# Refining a Two-Helix Binder Against the Ribosomal Silencing Factor RsfS

The target was RsfS, the bacterial ribosomal silencing factor, a protein that binds the large ribosomal subunit and hinders its joining with the small one. Every structure and every binding outcome described here was computed, not measured in a laboratory.

Target sequence: MKRSHGKQGETKKVKEISALEKALLCAQVAAAHKAEDPTIYQVDEIITYTDYVVICAGRSTRHVQGITGYIEEALVQRRVKPMGVEGLTEGHWVLLDFNDVIVHVFYQPMRAFYDLEGLWFEARQIEFPETGGAD

Starting design, a 69-residue minibinder: MAGERKLQISRFTADYLLNLYKELKEAGLKKHQKKVLEKMMKFLNSKKDVMPDAEEVIKEVKEELKKIN

Structure prediction before any mutation:
């Protein structure tokens, strides 16, 4: 007889996607919505605070807000809600905390100004397929 | 709207950077420590007008930077 009630509860069915899958989804959605240079850094061998950091930029503060919204929407469809969202109203530096993935959406000049990526100079970058190649 | 003050930049981002610093310090990664403190300085200076304790935190970051050198 199927023992779905106990087994499903123990396996935490609702959060089946991995940290890597979350990071890939964030970067791919950002790219699909014309974010500039979405990049995934694997940081789990450097710190324990999170596993992946995704960084991208928008061409305007409204574009930053739009990119953020699409990322949140995509993750919610996979039953992943952010633990926190900061900076969205200003649209200069948005931080999305999905726990094992942290997403940074910068207004383009602010990405260069803060150079947060320089912190991850030794991290492995994760390649991901870009699906919206039709310009 | 009692209690609605000027939109305060959340300490969430500052706390994020601080937690990174603490982990990098525990790991003994001095180059990473220096880099994160420098980025904290840029963030805090950019938010002085909207983060009430930014000046106090800036002072602490400067002291930590001296210890690394």
């Amino acid at each position: 007889m199927k023992r779905s009630h106990g087994k499903q509860g123990e396996t935490k069915k609702v959060k089946e996607i991995s940290a890597l899958e979350k990071a890939l989804l964030c970067a791919q959605v950002a790219a699909a919505h014309k974010a500039e240079d979405p990049t995934i850094y694997q940081v789990d061998e450097i710190i324990t605070y999170t596993d992946y950091v995704v960084i991208c930029a928008g061409r305007s503060t409204r574009h930053v807000q739009g990119i953020t919204g699409y990322i949140e929407e995509a993750l919610v469809q996979r039953r992943v809600k952010p633990m926190g969202v900061e900076g969205l109203t200003e649209g200069h530096w948005v931080l999305l905390d999905f726990n094992d993935v942290i997403v940074h959406v910068f207004y383009q000049p602010m990405r260069a100004f803060y150079d947060l990526e320089g912190l991850w100079f030794e991290a492995r970058q994760i390649e991901f397929p870009e699906t919206g190649g039709a310009d | 709207m009692a209690g609605e003050r000027k939109l305060q930049i959340s300490r969430f981002t500052a706390d994020y950077l601080l937690n990174l610093y603490k982990e990098l310090k525990e790991a003994g990664l001095k180059k990473h420590q220096k880099k994160v403190l420098e980025k904290m300085m840029k963030f805090l200076n950019s938010k002085k007008d909207v983060m009430p304790d930014a000046e106090e935190v800036i002072k602490e970051v400067k002291e930590e930077l001296k210890k690394i050198n």

## The starting design and how it sat

Two binder helices formed the interface. On helix 1, F12 and Y16 lay against the target's strands, where Y16 packed on L95, I102 and H104 and hydrogen-bonded to H104. S10 hydrogen-bonded to the target's E86. Further along, E23 hydrogen-bonded to T48 and to the backbone of T48 and Y49, while L24 touched I47 and L20 touched W120.

Helix 2 ran past the target's segment from F113 to E122. There K31, H32 and K35 met F121, K39 and K42 hydrogen-bonded to the target's backbone, F43 packed on W93 and Y114, and K47 formed a salt bridge with E90. This design was the first baseline.

## H to N at position 32

The first design changed H to N at position 32, on helix 2. Benchmarked against the baseline, it was predicted to rank lower for binding, so the baseline stayed. H32 had packed on the target's L119, F121 and E122 and hydrogen-bonded to E122. N32 kept only F121 and gained a hydrogen bond to the backbone of L119. The smaller side chain, lacking an aromatic ring, probably covered less of this surface.

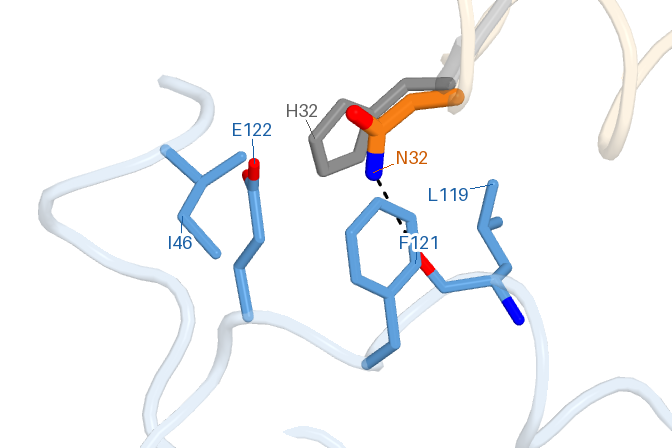
Close-up of H to N at position 32, with the old side chain gray, the new one orange, and target residues I46, L119, F121 and E122 blue. These views use one predicted model apiece and draw its polar contacts as dashes; the text goes by what most predictions agree on, which may be fewer bonds.

## V to M at position 36 and K to R at position 47

This design joined two helix 2 changes, V to M at position 36 and K to R at position 47. In the paired variant, the predicted interaction with the target was weakened, and the baseline was kept. M36 packed on L119, which V36 had only grazed. R47, however, lost K47's salt bridge with E90 and made only slight contact with W93 and Y114. K39 also lost its hydrogen bond to the backbone of Y114, though it gained contact with G118. The lost polar contacts may have outweighed the gains, but the two changes were not separated.

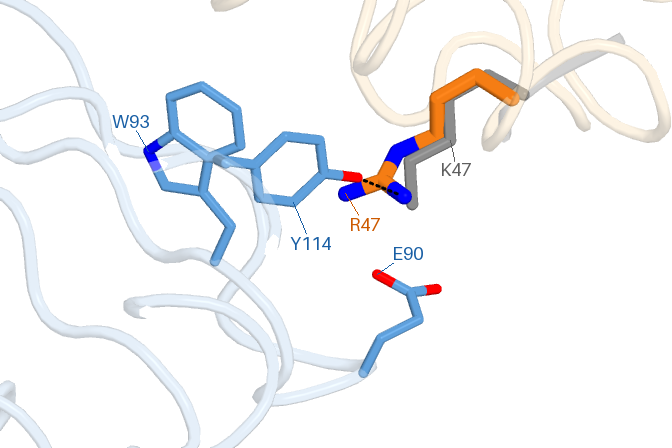
Close-up of K to R at position 47, with target residues E90, W93 and Y114.

## K to R at position 31

Following K to R at position 31, the binder was predicted to bind the target much less tightly, and the baseline did not move. K31, on helix 2, had packed on the target's F121. The model gave no trustworthy placement for R31, so its contacts cannot be described. Both side chains are long and positively charged, and the known contacts do not explain so large a drop.

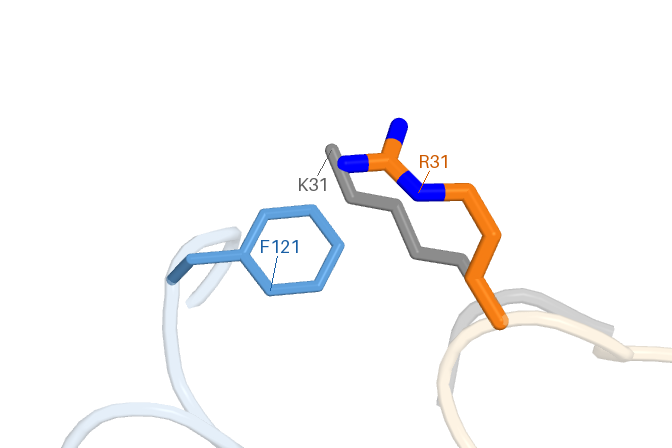
Close-up of K to R at position 31, with target residue F121.

## H to M at position 32

With H changed to M at position 32, contact with the target was expected to weaken, and the baseline remained in place. M32 packed on the target's I46, L119 and W120, and L20 gained contact with L119. Missing were H32's packing on F121 and E122 and its hydrogen bond to E122. Methionine is nonpolar, so it could not replace that polar contact, a likely part of the loss.

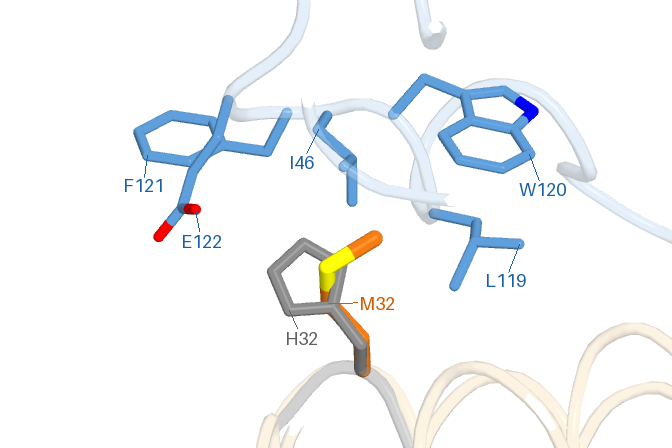
Close-up of H to M at position 32, with target residues I46, L119, W120, F121 and E122.

## K to E at position 42

Benchmarked against the baseline, the design with K to E at position 42 was predicted to rank far lower for binding, and it was set aside. K42, on helix 2, had hydrogen-bonded to the backbone of the target's F113 and packed on F113 and Y114. No dependable position was modelled for E42. The change reversed the side chain's charge, which probably did not suit a site where lysine had reached the target's backbone.

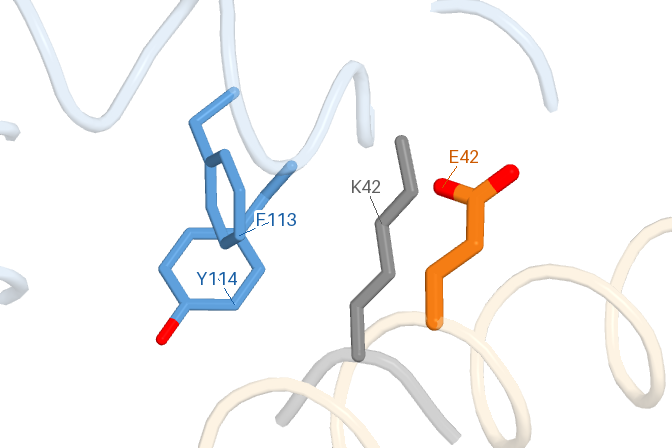
Close-up of K to E at position 42, with target residues F113 and Y114.

## H to G at position 32

In the design with H to G at position 32, the predicted interaction with the target was greatly weakened, leaving the baseline as it was. Glycine has no side chain to pack on L119, F121 and E122 or to hydrogen-bond to E122 as H32 had. That absence is the likeliest reason for the drop, although the variant's own placement was too uncertain to read.

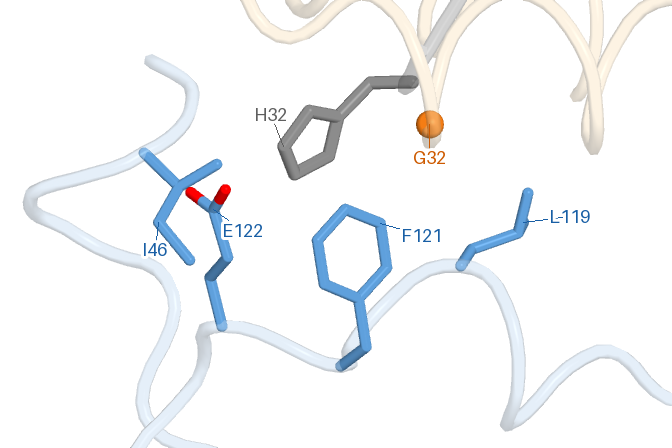
Close-up of H to G at position 32, with target residues I46, L119, F121 and E122.

## F to W at position 12, Y to I at position 16 and F to Y at position 43

Following F to W at position 12, Y to I at position 16 and F to Y at position 43, the binder was predicted to bind much less tightly. The baseline stood. F12 had packed on the target's G84, E86 and L95, Y16 on Y49, L95, I102 and H104, and F43 on W93 and Y114. None of the new side chains was placed reliably. Isoleucine cannot make the side-chain hydrogen bond that linked Y16 to H104, which may have contributed, but the three effects cannot be told apart.

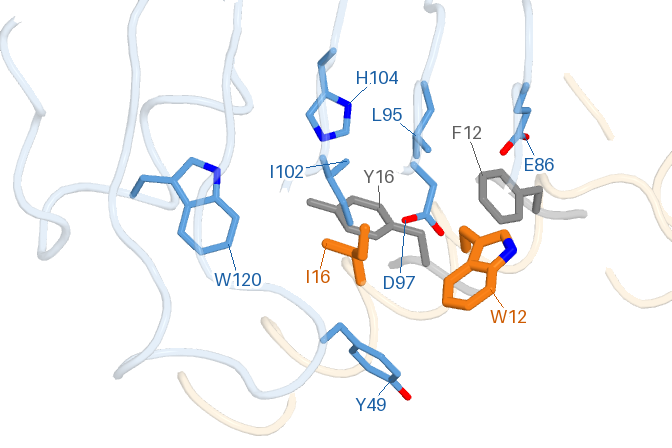
Close-up of F to W at position 12 and Y to I at position 16, with target residues including Y49, E86, L95, I102 and H104.

## L to N at position 7, L to F at position 29 and K to R at position 35

With L to N at position 7, L to F at position 29 and K to R at position 35 together, contact with the target was expected to weaken greatly, and the baseline was retained. L7 had made no steady contact with the target, and L29, in the loop between helices, had only brushed I46. K35 had packed on L119 and F121. With no reliable placement for the replacements, the contacts do not show which change did the harm.

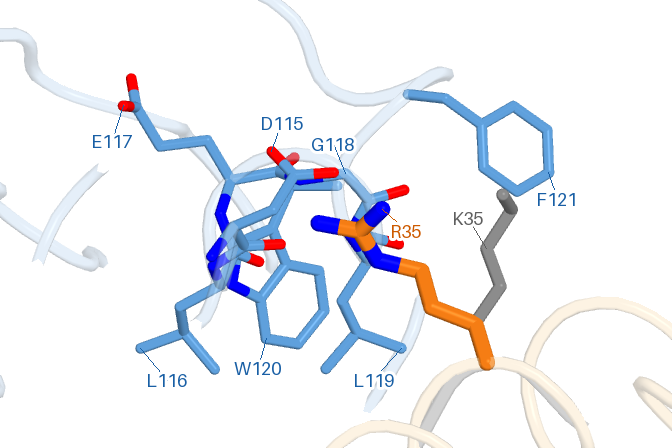
Close-up of K to R at position 35, the variant laid onto the earlier design's pose, with target residues including D115, L119 and F121.

## I to N at position 9, K to Y at position 31 and K to I at position 42

Benchmarked against the baseline, the design combining I to N at position 9, K to Y at position 31 and K to I at position 42 was predicted to rank far lower for binding. It was not carried forward. I9 had no steady target contact, K31 had packed on F121, and K42 had hydrogen-bonded to the backbone of F113. The new contacts could not be read. Isoleucine's nonpolar side chain could not keep that hydrogen bond, one plausible cause among three changes.

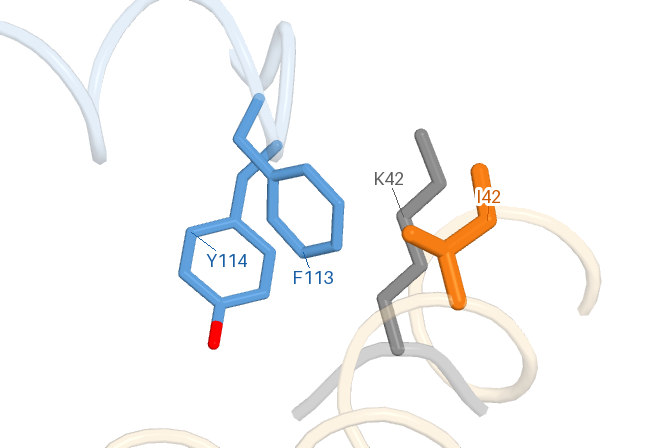
Close-up of K to I at position 42, with target residues F113 and Y114.

## I to L at position 9, F to I at position 12 and L to A at position 20

In the design with I to L at position 9, F to I at position 12 and L to A at position 20, the predicted interaction with the target was greatly weakened, and the baseline held. F12 had packed on G84, E86 and L95, and L20 on W120, while I9 had no steady contact. The variant had no dependable pose. Two contacting side chains became smaller, which may have left the surface less well covered, though neither was tested alone.

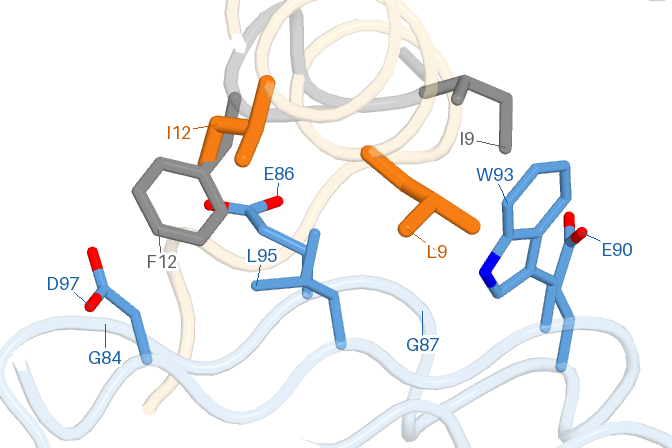
Close-up of I to L at position 9 and F to I at position 12, with target residues including E86, W93 and L95.

## K to L at position 35

Following K to L at position 35, the binder was predicted to bind the target more tightly, and this design became the new baseline. L35 packed on the same two target residues as K35, L119 and F121. The list of contacts therefore did not change, but their character did. A nonpolar side chain probably suits these nonpolar neighbors better than a charged one.

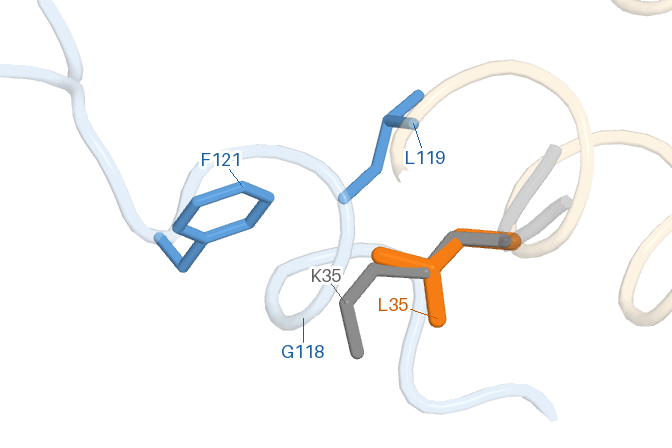
Close-up of K to L at position 35, with target residues G118, L119 and F121.

## H to N at position 32, with L35 present

With H to N at position 32 made on the new baseline, contact with the target was expected to weaken greatly, so L35 was kept alongside H32. H32 still packed on L119, F121 and E122 and hydrogen-bonded to E122. N32 could not be placed reliably this time. Loss of the larger aromatic side chain again offers a reason, but the contacts do not explain why the drop was bigger than before.

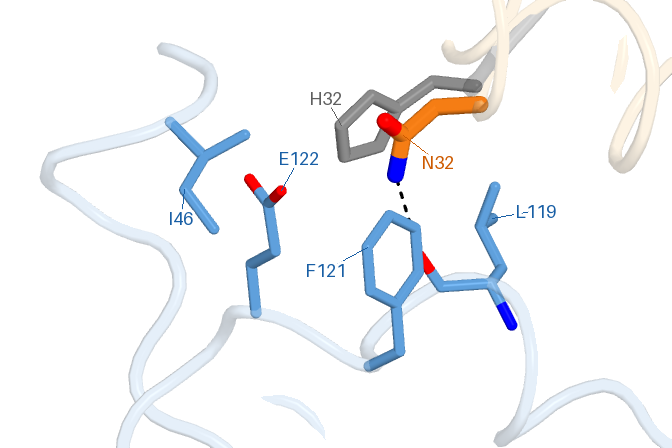
Close-up of H to N at position 32 on the later baseline, with target residues I46, L119, F121 and E122.

## L to Q at position 24

Benchmarked against the baseline, the design with L to Q at position 24 was predicted to rank far lower for binding, and it was dropped. L24, on helix 1, had packed on the target's I47. Q24 had no trustworthy placement. Glutamine is polar, and it was probably a poor partner for nonpolar I47.

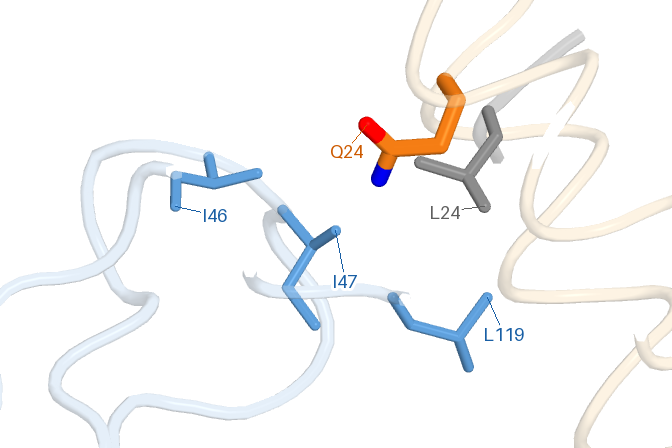
Close-up of L to Q at position 24, with target residues I46, I47 and L119.

## L to F at position 24 and K to R at position 39

In the design with L to F at position 24 and K to R at position 39, the predicted interaction with the target was strengthened, and both changes entered the baseline. F24 kept I47 and added W120. R39 kept a hydrogen bond to the backbone of D115 and gained a salt bridge with D115, but gave up K39's bond to the backbone of Y114. H32 and L35 lost contact with L119. The broader aromatic contact and the new salt bridge may both have helped, and their shares are unknown.

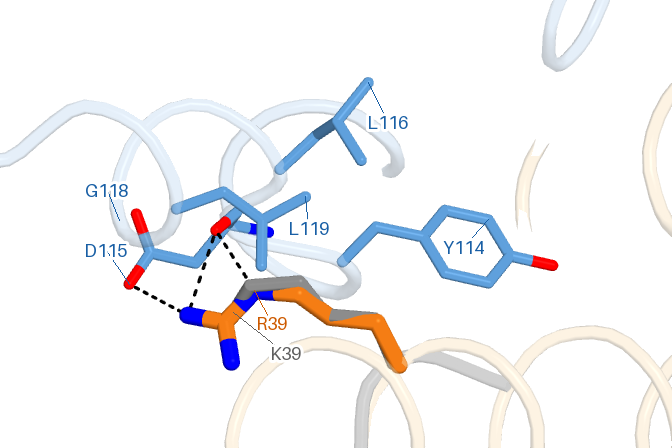
Close-up of K to R at position 39, with target residues Y114, D115, L116, G118 and L119.

## I to S at position 9, S to V at position 10 and T to I at position 13

Following I to S at position 9, S to V at position 10 and T to I at position 13, the binder was predicted to bind more tightly, and all three changes were carried forward. S9 hydrogen-bonded to E86 and to the backbone of G87, where I9 had only grazed E86. V10 made no steady contact. I13 kept T13's packing on W93 but lost its hydrogen bonds to E86 and its contact with L95, and F12 also gave up some contacts. Polar S9 beside E86 and nonpolar I13 against W93 are a sensible match, though the gain belongs to the set.

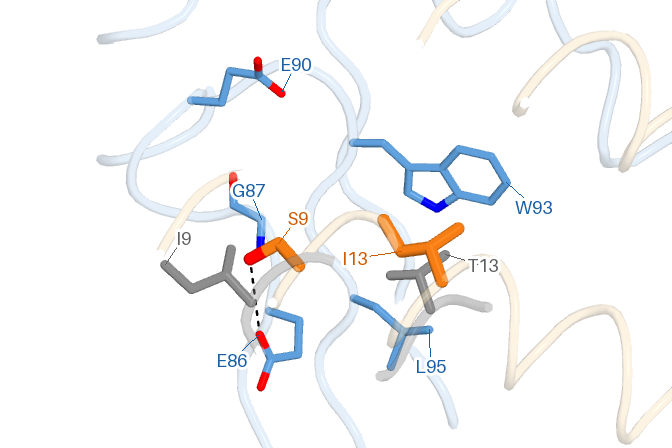
Close-up of I to S at position 9 and T to I at position 13, with target residues E86, G87, E90, W93 and L95.

## L to F at position 20, L to R at position 29 and F to L at position 43

With L to F at position 20, L to R at position 29 and F to L at position 43, contact with the target was expected to weaken, and the baseline was left alone. On paper the contacts grew. F20 packed on I47, Y49, L119 and W120, R29 packed on I46 and formed a salt bridge with E122, and L43 still met W93 and Y114. Only L17's contact with W93 was lost. The contacts do not account for the result.

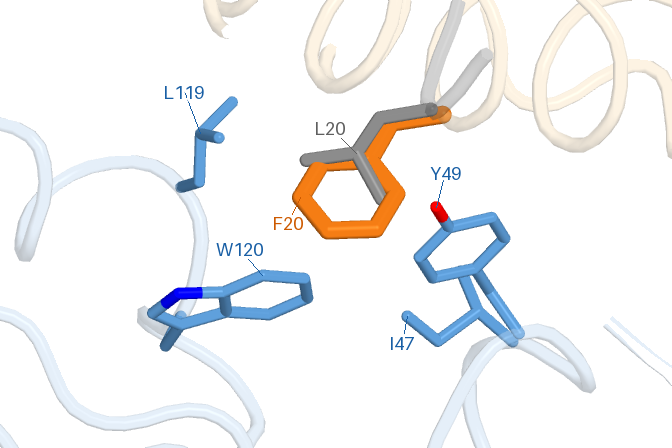
Close-up of L to F at position 20, with target residues I47, Y49, L119 and W120.

## R to M at position 5 and F to P at position 24

Benchmarked against the baseline, the design with R to M at position 5 and F to P at position 24 was predicted to rank far lower for binding, and the baseline was unchanged. R5 had no steady target contact, whereas F24 had packed on I47, L119 and W120. The variant's pose was unreliable. Proline tends to disrupt helices, and position 24 lies in helix 1, so it is the likelier culprit, though not a proven one.

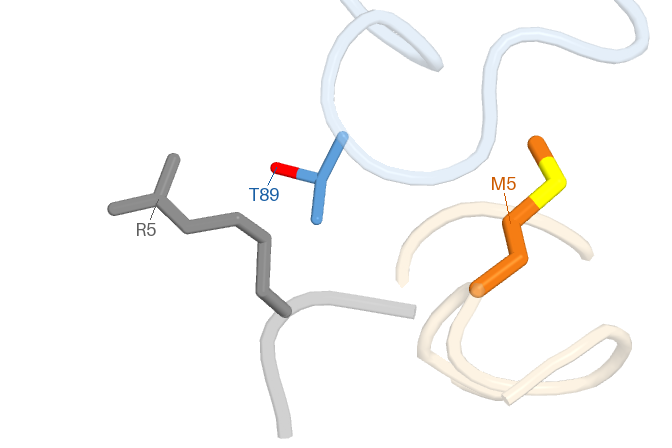
Close-up of R to M at position 5, the variant laid onto the earlier design's pose, with target residue T89.

## The final design

The best design carried S9, V10, I13, F24, L35 and R39, and was predicted to bind far more tightly than the starting one.

Final design: MAGERKLQSVRFIADYLLNLYKEFKEAGLKKHQKLVLERMMKFLNSKKDVMPDAEEVIKEVKEELKKIN

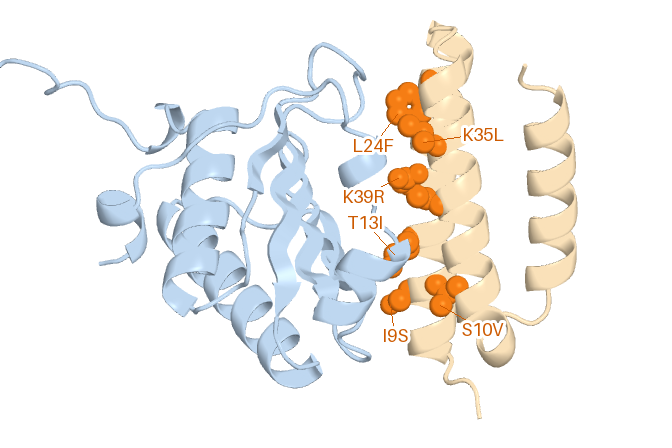
The whole final complex, with the target pale blue, the binder pale orange, and side chains that differ from the start shown as orange spheres.

## What this target wants from a binder

The predictions favor nonpolar side chains on the binder where the target offers I47, L119, W120 and F121. Leucine at position 35 is the clearest case, since it was tested alone. At position 24, phenylalanine came with a gain shared with R39, while glutamine alone was strongly disfavored. Proline there is best avoided too, although it was tried only with another change.

Position 32 favors histidine, which meets F121 and E122. Asparagine, methionine and glycine each ranked lower when tried alone. Position 42 favors lysine, which reaches the backbone of F113. Glutamate alone was strongly disfavored, and isoleucine fared badly within a group. Lysine is also the safer choice at position 31, where arginine alone fell far behind for reasons the contacts do not reveal.

Other lessons are more tentative. Arginine at 39, facing D115, and serine at 9, near E86 and G87, both arrived in successful groups, as did isoleucine at 13 against W93. F12, Y16, L20, F43 and K47 carry contacts in the final design, and every group that altered one of them was predicted to bind less well, but none was tested alone. Keeping them is the cautious choice. Finally, more contacts did not always mean a better prediction, as the group with F20 and R29 showed.